The target is acyl carrier protein from Burkholderiales: MSNKERYDQVFEKCFSVQPGVLDEKFVYNCIPAWDSVGHMGLIAALEEEFDIMMDTEDIIEFGSYTVGIEKLKKYGVDISA

The starting antibody Fv, with heavy (HC) and light (LC) chains each numbered sequentially: VH: QVQLVQSGAEVKKPGSSVKVSCKASGGSFRIVPTSWVRQAPGQGLEWMGWIFLRLGETNYAQKFQGRVIITADESSNTAYMELNSLKSEDTAVYYCAKAVREEVETGGYYQYESAIIWGQGTMVTVSS VL: DIVLTQTPLSLPVSLGDQASISCRSSQSVDISKPFDEFHWYLQKPGQSPKLLIYKISNRYSGVPDRFSGSGSGTDFTLKISRVEAEDLGVYFCSQIYGLPAETFGAGTKLELK

Structure prediction before any mutation:
């Protein structure tokens, strides 16, 4: 699977959403499931999927689906390709 | 359902220490912080600090810095708050609190709603 | 240092009245940012605080629809459309901003005239 497919699957599984909702409008708290608890679950799942460990500032600043794509570049994960 | 169960009431002398436990019956212990909040009789809620194992951090309110130690035992899902050098002004009910994920019944799938749940409180009385 | 200023501190009512409680923060709330949260709690005598409204305007499970929360930026309001006896108690607003701190308002005691 591509990195984008892997990234999208993590979001779909964590939040029980369809692929079509994953765009620039999919942000923290846009659904009830993406609150502080859901957020840490998402981070943990992404860390496991890509074998990375995000630092605290990146976790706090991970405010949307698209911001997460930018954050993962720091860890050597290129989603857009 | 996740519950937070705290240790029993304590009566202490000034200058001593108290250690209150808070056991979570489930939930994600490592990736969700546990907070400690106290309430003196007739007073409001006062945040003391939290422990957040995933981040390796324990943060304390400035008022309690140097007197409070918050720890956790991940294997037993138990957080602890120790307050040292007790004064009569430390007489209060001490609460633990944490966000938890509430599951809706659906064959292993989650409809999430996070709640913030509180322990039952632990009365600590400091008197000479 | 975040300060939450609740007004009024005491709110005497008759049953059936509308009630409105205000909370003003020294730090703007943006619930689209992780760990930037604003909630309301009700504490009845002898009980732990109970979550009432989360993320500014969402009623927690089991909370009657006579409760509503609103606001943005630094100004937030809790309203009760028709006060019932079970609504009496102390209401606290609460804010989380970033990871180091949680802050509570001083509380508003809703009580009978």
């Amino acid at each position: 699977m591509s990195n984008k497919e892997r990234y999208d699957q993590v979001f779909e599984k964590c939040f029980s959403v369809q692929p079509g909702v994953l765009d620039e409008k999919f942000v923290y708290n846009c659904i009830p499931a993406w609150d502080s608890v859901g957020h840490m679950g998402l981070i943990a799942a992404l860390e496991e999927e890509f074998d990375i460990m995000m630092d605290t500032e990146d976790i706090i600043e991970f405010g949307s689906y698209t911001v997460g794509i930018e954050k993962l570049k720091k860890y050597g994960v290129d989603i857009s390709a | 359902q996740v519950q937070l169960v705290q240790s029993g009431a304590e009566v202490k002398k000034p200058g001593s220490s108290v250690k209150v436990s808070c056991k979570a019956s489930g939930g994600s212990f490592r990736i969700v912080p546990t907070s400690w909040v106290r309430q003196a009789p007739g007073q409001g809620l006062e945040w003391m600090g939290w422990i957040f194992l995933r981040l390796g951090e324990t943060n304390y309110a400035q008022k309690f810095q140097g007197r409070v130690i918050i720890t956790a035992d991940e294997s037993s899902n138990t957080a602890y708050m120790e307050l040292n050098s007790l004064k009569s002004e430390d007489t209060a009910v001490y609460y633990c609190a944490k966000a938890v994920r509430e599951e809706v019944e659906t064959g292993g799938y989650y409809q999430y709603e996070s709640a913030i749940i509180w322990g039952q409180g632990t009365m600590v009385t400091v008197s000479s | 240092d975040i300060v939450l200023t609740q007004t009024p501190l005491s709110l005497p009512v008759s049953l059936g009245d509308q009630a409105s409680i205000s909370c003003r923060s020294s730090q703007s709330v943006d619930i689209s940012k992780p760990f930037d949260e604003f909630h309301w709690y009700l504490q009845k005598p002898g009980q732990s605080p109970k979550l009432l409204i989360y993320k500014i305007s969402n009623r927690y499970s089991g909370v009657p629809d006579r409760f509503s929360g609103s606001g943005s930026g630094t100004d937030f309001t809790l309203k009760i459309s028709r006060v019932e006896a079970e609504d009496l108690g102390v209401y606290f607003c609460s804010q989380i901003y970033g990871l180091p701190a949680e802050t509570f308002g001083a509380g508003t005691k809703l009580e009978l005239k």

Every structure and binding outcome here comes from prediction rather than measurement.

## Variant 1

With HC R54N/LC S32A, the antibody is predicted to associate less readily than the starting design, which remains the current lead. In CDR-H2, HC R54 forms a salt bridge with target E47 and a hydrogen bond to the backbone of target M54. The short, neutral asparagine gives up both and rests against target A44. LC 32, in CDR-L1, only grazes the target either way, so the lost charge pair is the likelier cause.

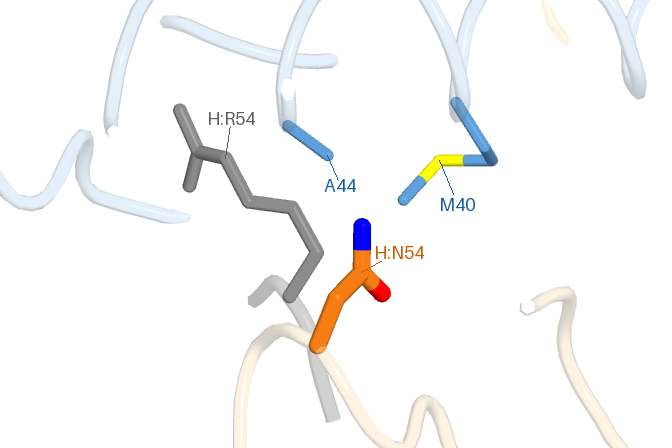
HC R54N near target M40 and A44, with the old binder overlaid on the new pose (old side chain gray, new orange, target residues blue). Throughout, dashed lines are the polar contacts of just the one model drawn; the description keeps to bonds found in a majority of the models.

## Variant 2

Computationally, the binder carrying HC V32E/R101N binds less favorably than the current lead. In CDR-H1, HC V32 packs against target V37, which the glutamate hardly reaches. HC 101, in CDR-H3, touches that valine before and after, while HC I31 loses target M40. A charge beside a hydrophobic patch is plausibly costly, though the two mutations are not separated.

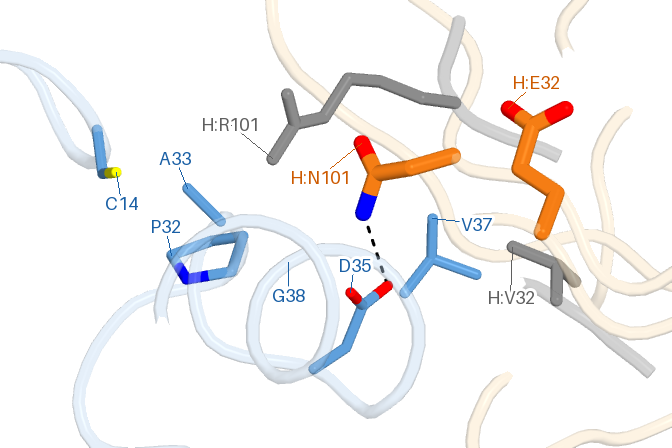
HC V32E/R101N with target C14, P32, A33, D35, V37 and G38.

## Variant 3

HC I31M is predicted to be roughly affinity-neutral and is not kept. This CDR-H1 isoleucine lies against target M40. Methionine preserves that contact and extends to target A44, but the extra reach brings no evident benefit.

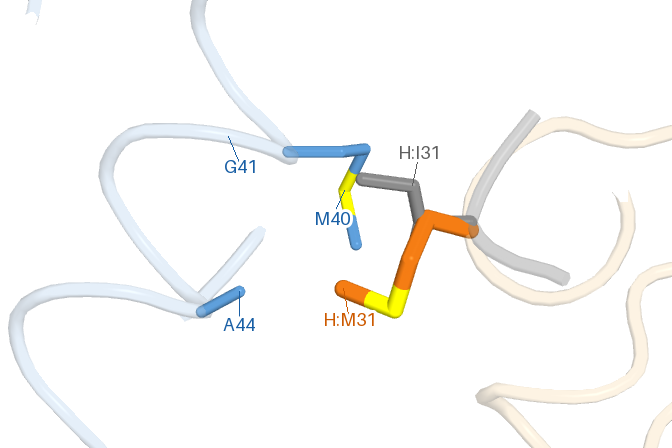
HC I31M with target M40, G41 and A44.

## Variant 4

The HC R101Q variant is predicted to associate more readily and becomes the current lead. Arginine only packs against target V37. Glutamine keeps that contact, leans on target D35, and hydrogen bonds to both that aspartate and the backbone of target A33. Arginine might seem the natural partner for an acid, but the shorter amide appears to put its polar atoms where they can be used.

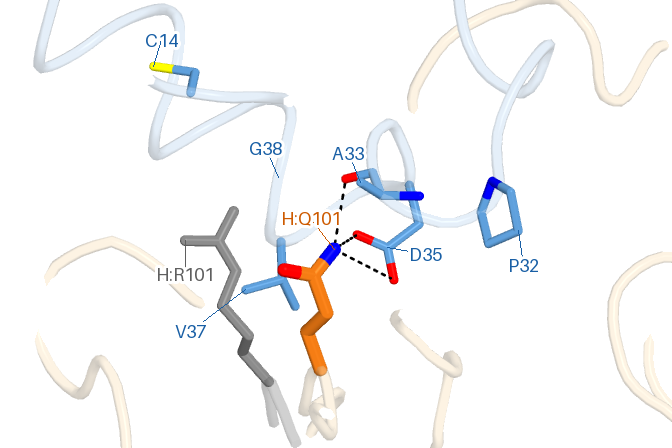
HC R101Q with target C14, P32, A33, D35, V37 and G38.

## Variant 5

In the model, HC R54K/LC P100G binds more favorably than the current lead, and both mutations are carried forward. Lysine retains the salt bridge to target E47 while dropping arginine's contacts with target M53 and M54. LC 100, in CDR-L3, has no stable target contact as either residue.

Elsewhere, LC P34 gains target I60, and LC F35 gains target H39 and I60. Glycine's flexibility may let the light-chain loops settle closer, but either mutation could be responsible.

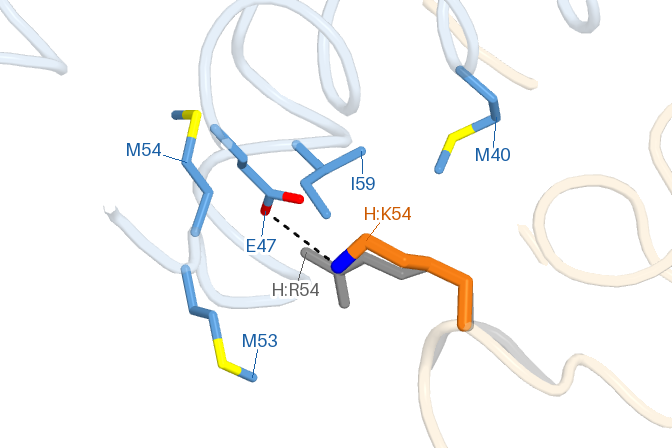
HC R54K with target M40, E47, M53, M54 and I59.

## Variant 6

The reversion HC Q101R is computed to be affinity-reducing, so glutamine stays. The hydrogen bonds to target A33 and D35 disappear, leaving only packing against target V37. This mirrors variant 4 and strengthens the inference that those bonds matter.

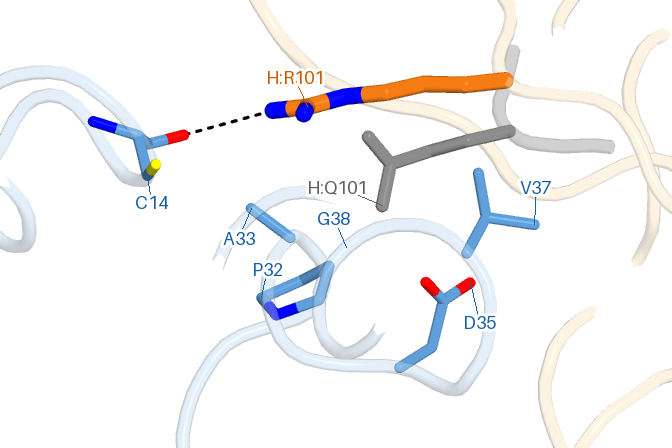
HC Q101R with target C14, P32, A33, D35, V37 and G38.

## Variant 7

With HC I31V/LC P34I, the antibody is expected to associate less readily than the current lead. The smaller valine at HC 31 only brushes target M40, where isoleucine packs against it. In CDR-L1, LC P34 sits against target Y28, H39, I60 and G63, and its replacement misses the glycine. The hydrogen bond from HC E57 to target T56 also goes. Thinner packing or the loss of proline's rigidity could each contribute.

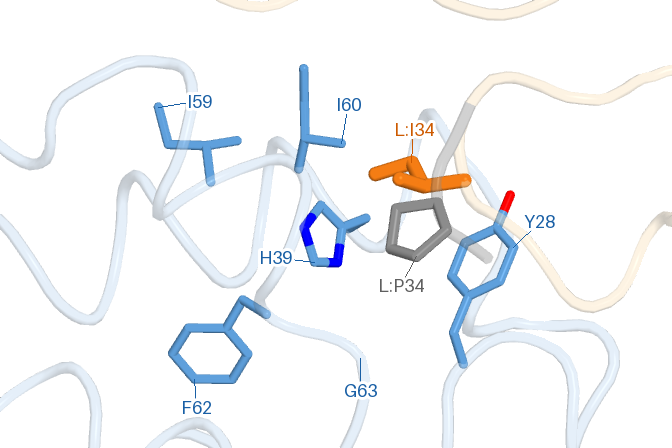
LC P34I with target Y28, H39, I59, I60, F62 and G63.

## Variant 8

Computationally, the LC E37K binder compares unfavorably with the current lead. This CDR-L1 glutamate lightly touches target Y28 and S36, whereas lysine hydrogen bonds to that serine. The contacts do not explain the decline, a reminder that a new hydrogen bond need not be a net gain.

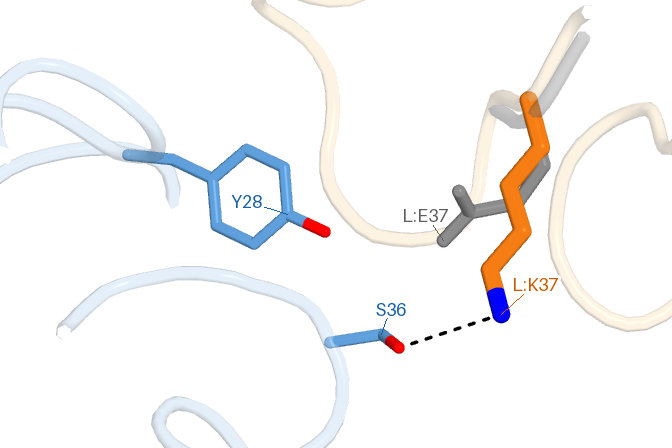
LC E37K with target Y28 and S36.

## Variant 9

HC A99I/LC F35L is predicted to be strongly affinity-reducing and is dropped. In CDR-L1, LC F35 spreads across target S36, H39, M40, I59 and I60. Leucine keeps only the serine contact, adding a backbone hydrogen bond to target Y28. In CDR-H3, HC 99 goes from grazing target V37 to packing against it. Losing the broad aromatic ring probably hurts, although the added heavy-chain bulk may too.

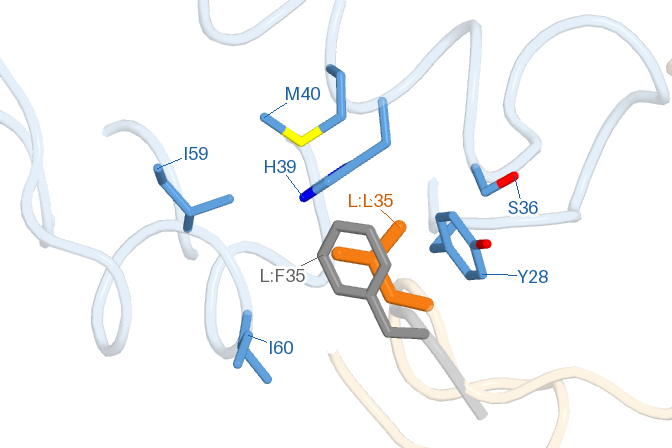
LC F35L with target Y28, S36, H39, M40, I59 and I60.

## Variant 10

The HC V32I variant is modelled to associate about as readily as the current lead, so valine stays. Isoleucine holds the contact with target V37 and adds target M40. This hydrophobic spot seems to accommodate an extra carbon without rewarding it.

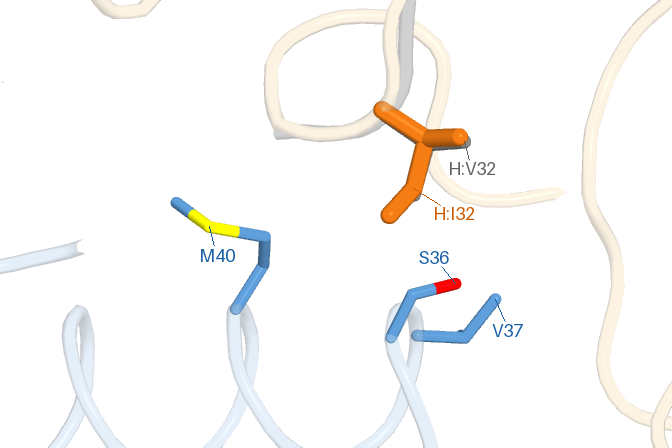
HC V32I with target S36, V37 and M40.

## Variant 11

In the prediction, HC K54P/LC S32A binds far less favorably than the current lead. Proline removes the salt bridge to target E47 and only skims target A44, while LC 32 remains marginal. HC I31 also loses target M40, and LC P34 loses target I60.

As in variant 1, the missing positive charge is a likely cause, perhaps compounded here by proline constraining the loop. Both variants include LC S32A, however, so a contribution from it cannot be excluded.

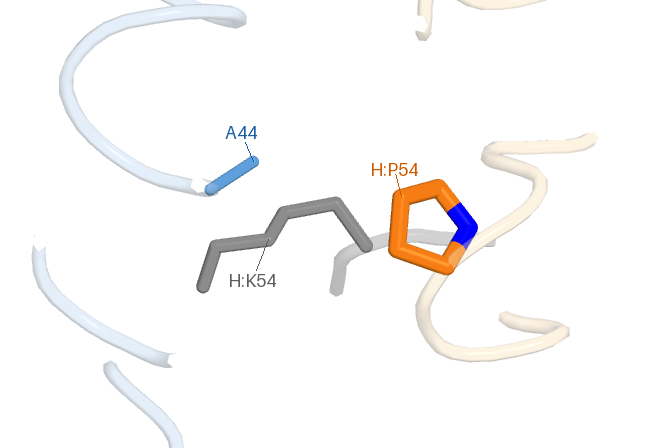
HC K54P near target A44, with the old binder overlaid on the new pose.

## Variant 12

LC S32M/A101P is computed to be affinity-enhancing, and both mutations enter the current lead. Where LC S32 scarcely reaches target Y28, the longer methionine packs against target N29. LC 101, in CDR-L3, makes no lasting target contact before or after. The new packing is the visible gain, but proline could also help by stiffening its loop.

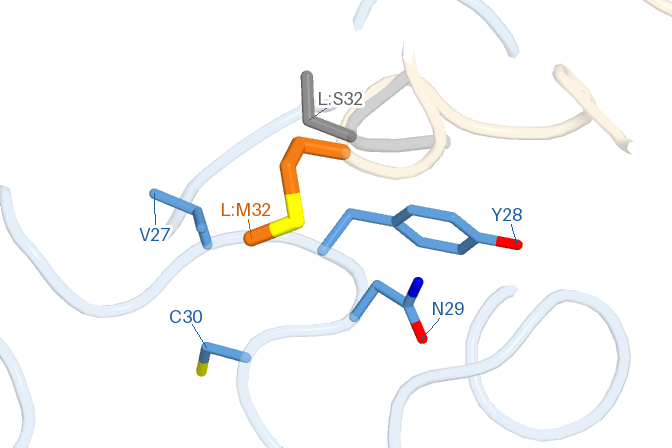
LC S32M with target V27, Y28, N29 and C30.

## Variant 13

With HC S114R/LC F35L, the antibody is predicted to associate far less readily than the current lead. In CDR-H3, HC S114 hydrogen bonds to target D35, whereas arginine forms a salt bridge there and a hydrogen bond to target S36. Leucine at LC 35 again loses target H39, I59 and I60. Two large setbacks sharing LC F35L point toward the phenylalanine, though neither tests it alone.

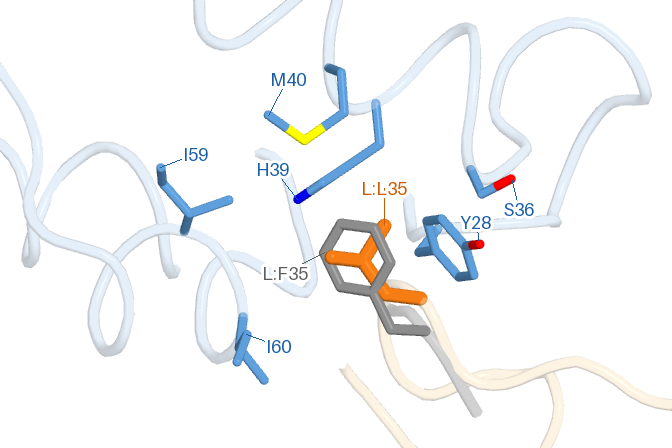
LC F35L with target Y28, S36, H39, M40, I59 and I60.

## Variant 14

Computationally, the binder carrying LC E37T/L99W binds less favorably than the current lead. Threonine loses the glutamate's faint contacts with target Y28 and S36. In CDR-L3, tryptophan keeps leucine's contact with target I60 and adds target T56. These contacts offer no clear explanation, although both replacements of LC E37 accompany a decline.

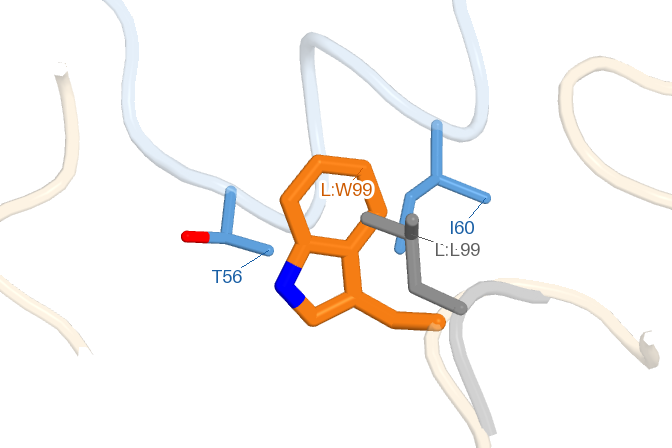
LC L99W with target T56 and I60.

## Variant 15

HC Y112K is modelled as approximately affinity-neutral, and tyrosine is retained. Both side chains pack against target P32 and A33 from CDR-H3. Lysine's hydrocarbon stem can apparently stand in for the ring here.

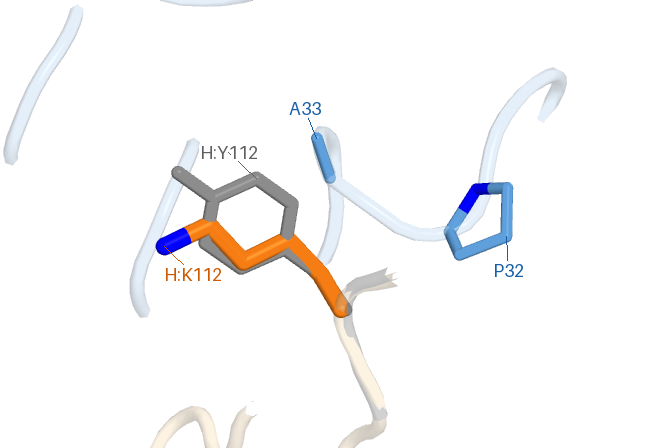
HC Y112K with target P32 and A33.

## Variant 16

The HC I31L/Q101N variant is expected to associate about as readily as the current lead and is not adopted. Leucine keeps target M40 and adds target A44. Asparagine preserves glutamine's hydrogen bonds to target A33 and D35 and adds one to the backbone of target P32. Either amide seems workable, but context matters: alongside HC V32E in variant 2, asparagine makes none of these bonds.

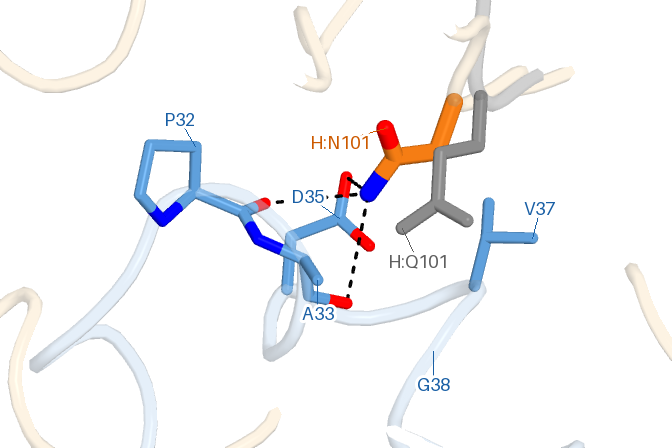
HC Q101N with target P32, A33, D35, V37 and G38.

## Variant 17

In the model, HC A99V/LC I31A binds far less favorably than the current lead. LC 31, in CDR-L1, keeps its backbone hydrogen bond to target N29. Valine at HC 99 presses on target V37, which alanine only grazes. Meanwhile, HC Q101 and HC S114 lose their packing against target D35, and LC F35 loses target I59. Bulk at HC 99 may displace the target, consistent with variant 9, or trimming LC I31 may leave its loop less supported.

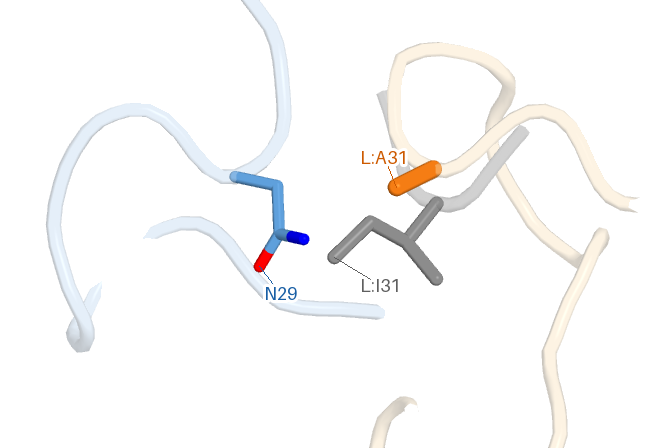
LC I31A with target N29.

## The final design

The best design is variant 12, which carries HC R54K/R101Q and LC S32M/P100G/A101P. It is predicted to bind far better than the starting antibody, and its interface is modelled with confidence.

Its sequence: VH: QVQLVQSGAEVKKPGSSVKVSCKASGGSFRIVPTSWVRQAPGQGLEWMGWIFLKLGETNYAQKFQGRVIITADESSNTAYMELNSLKSEDTAVYYCAKAVQEEVETGGYYQYESAIIWGQGTMVTVSS VL: DIVLTQTPLSLPVSLGDQASISCRSSQSVDIMKPFDEFHWYLQKPGQSPKLLIYKISNRYSGVPDRFSGSGSGTDFTLKISRVEAEDLGVYFCSQIYGLGPETFGAGTKLELK

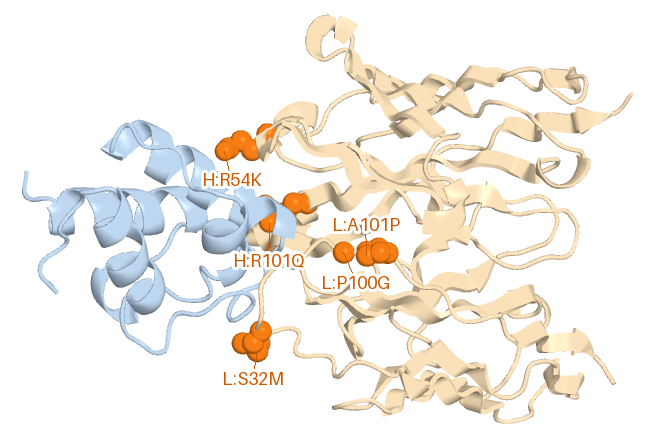
The final complex, with the target pale blue, the binder pale orange and side chains that differ from the start as orange spheres.

Against this target, the predictions favor hydrophobic packing supported by well-placed polar groups. On the light chain, they prefer an aromatic ring at LC 35 across target H39, M40, I59 and I60, with proline beside it at LC 34. Methionine at LC 32, against target N29, is favored together with LC P101. On the heavy chain, medium-sized hydrophobic residues at HC 31 and HC 32 cover target M40 and V37, with some freedom in their shape.

The two target acids appear to want different partners. Target E47 suits a positive charge at HC 54, with lysine favored alongside LC G100. Target D35 and the nearby backbone suit a neutral amide at HC 101, the best-isolated gain, with HC S114 supplying another hydrogen bond.

The predictions argue directly against arginine at HC 101 and lysine at LC 37. Less certainly, because the evidence comes from paired mutations, they disfavor removing the charge at HC 54, replacing LC F35 with leucine, enlarging HC A99 and placing an acid at HC 32.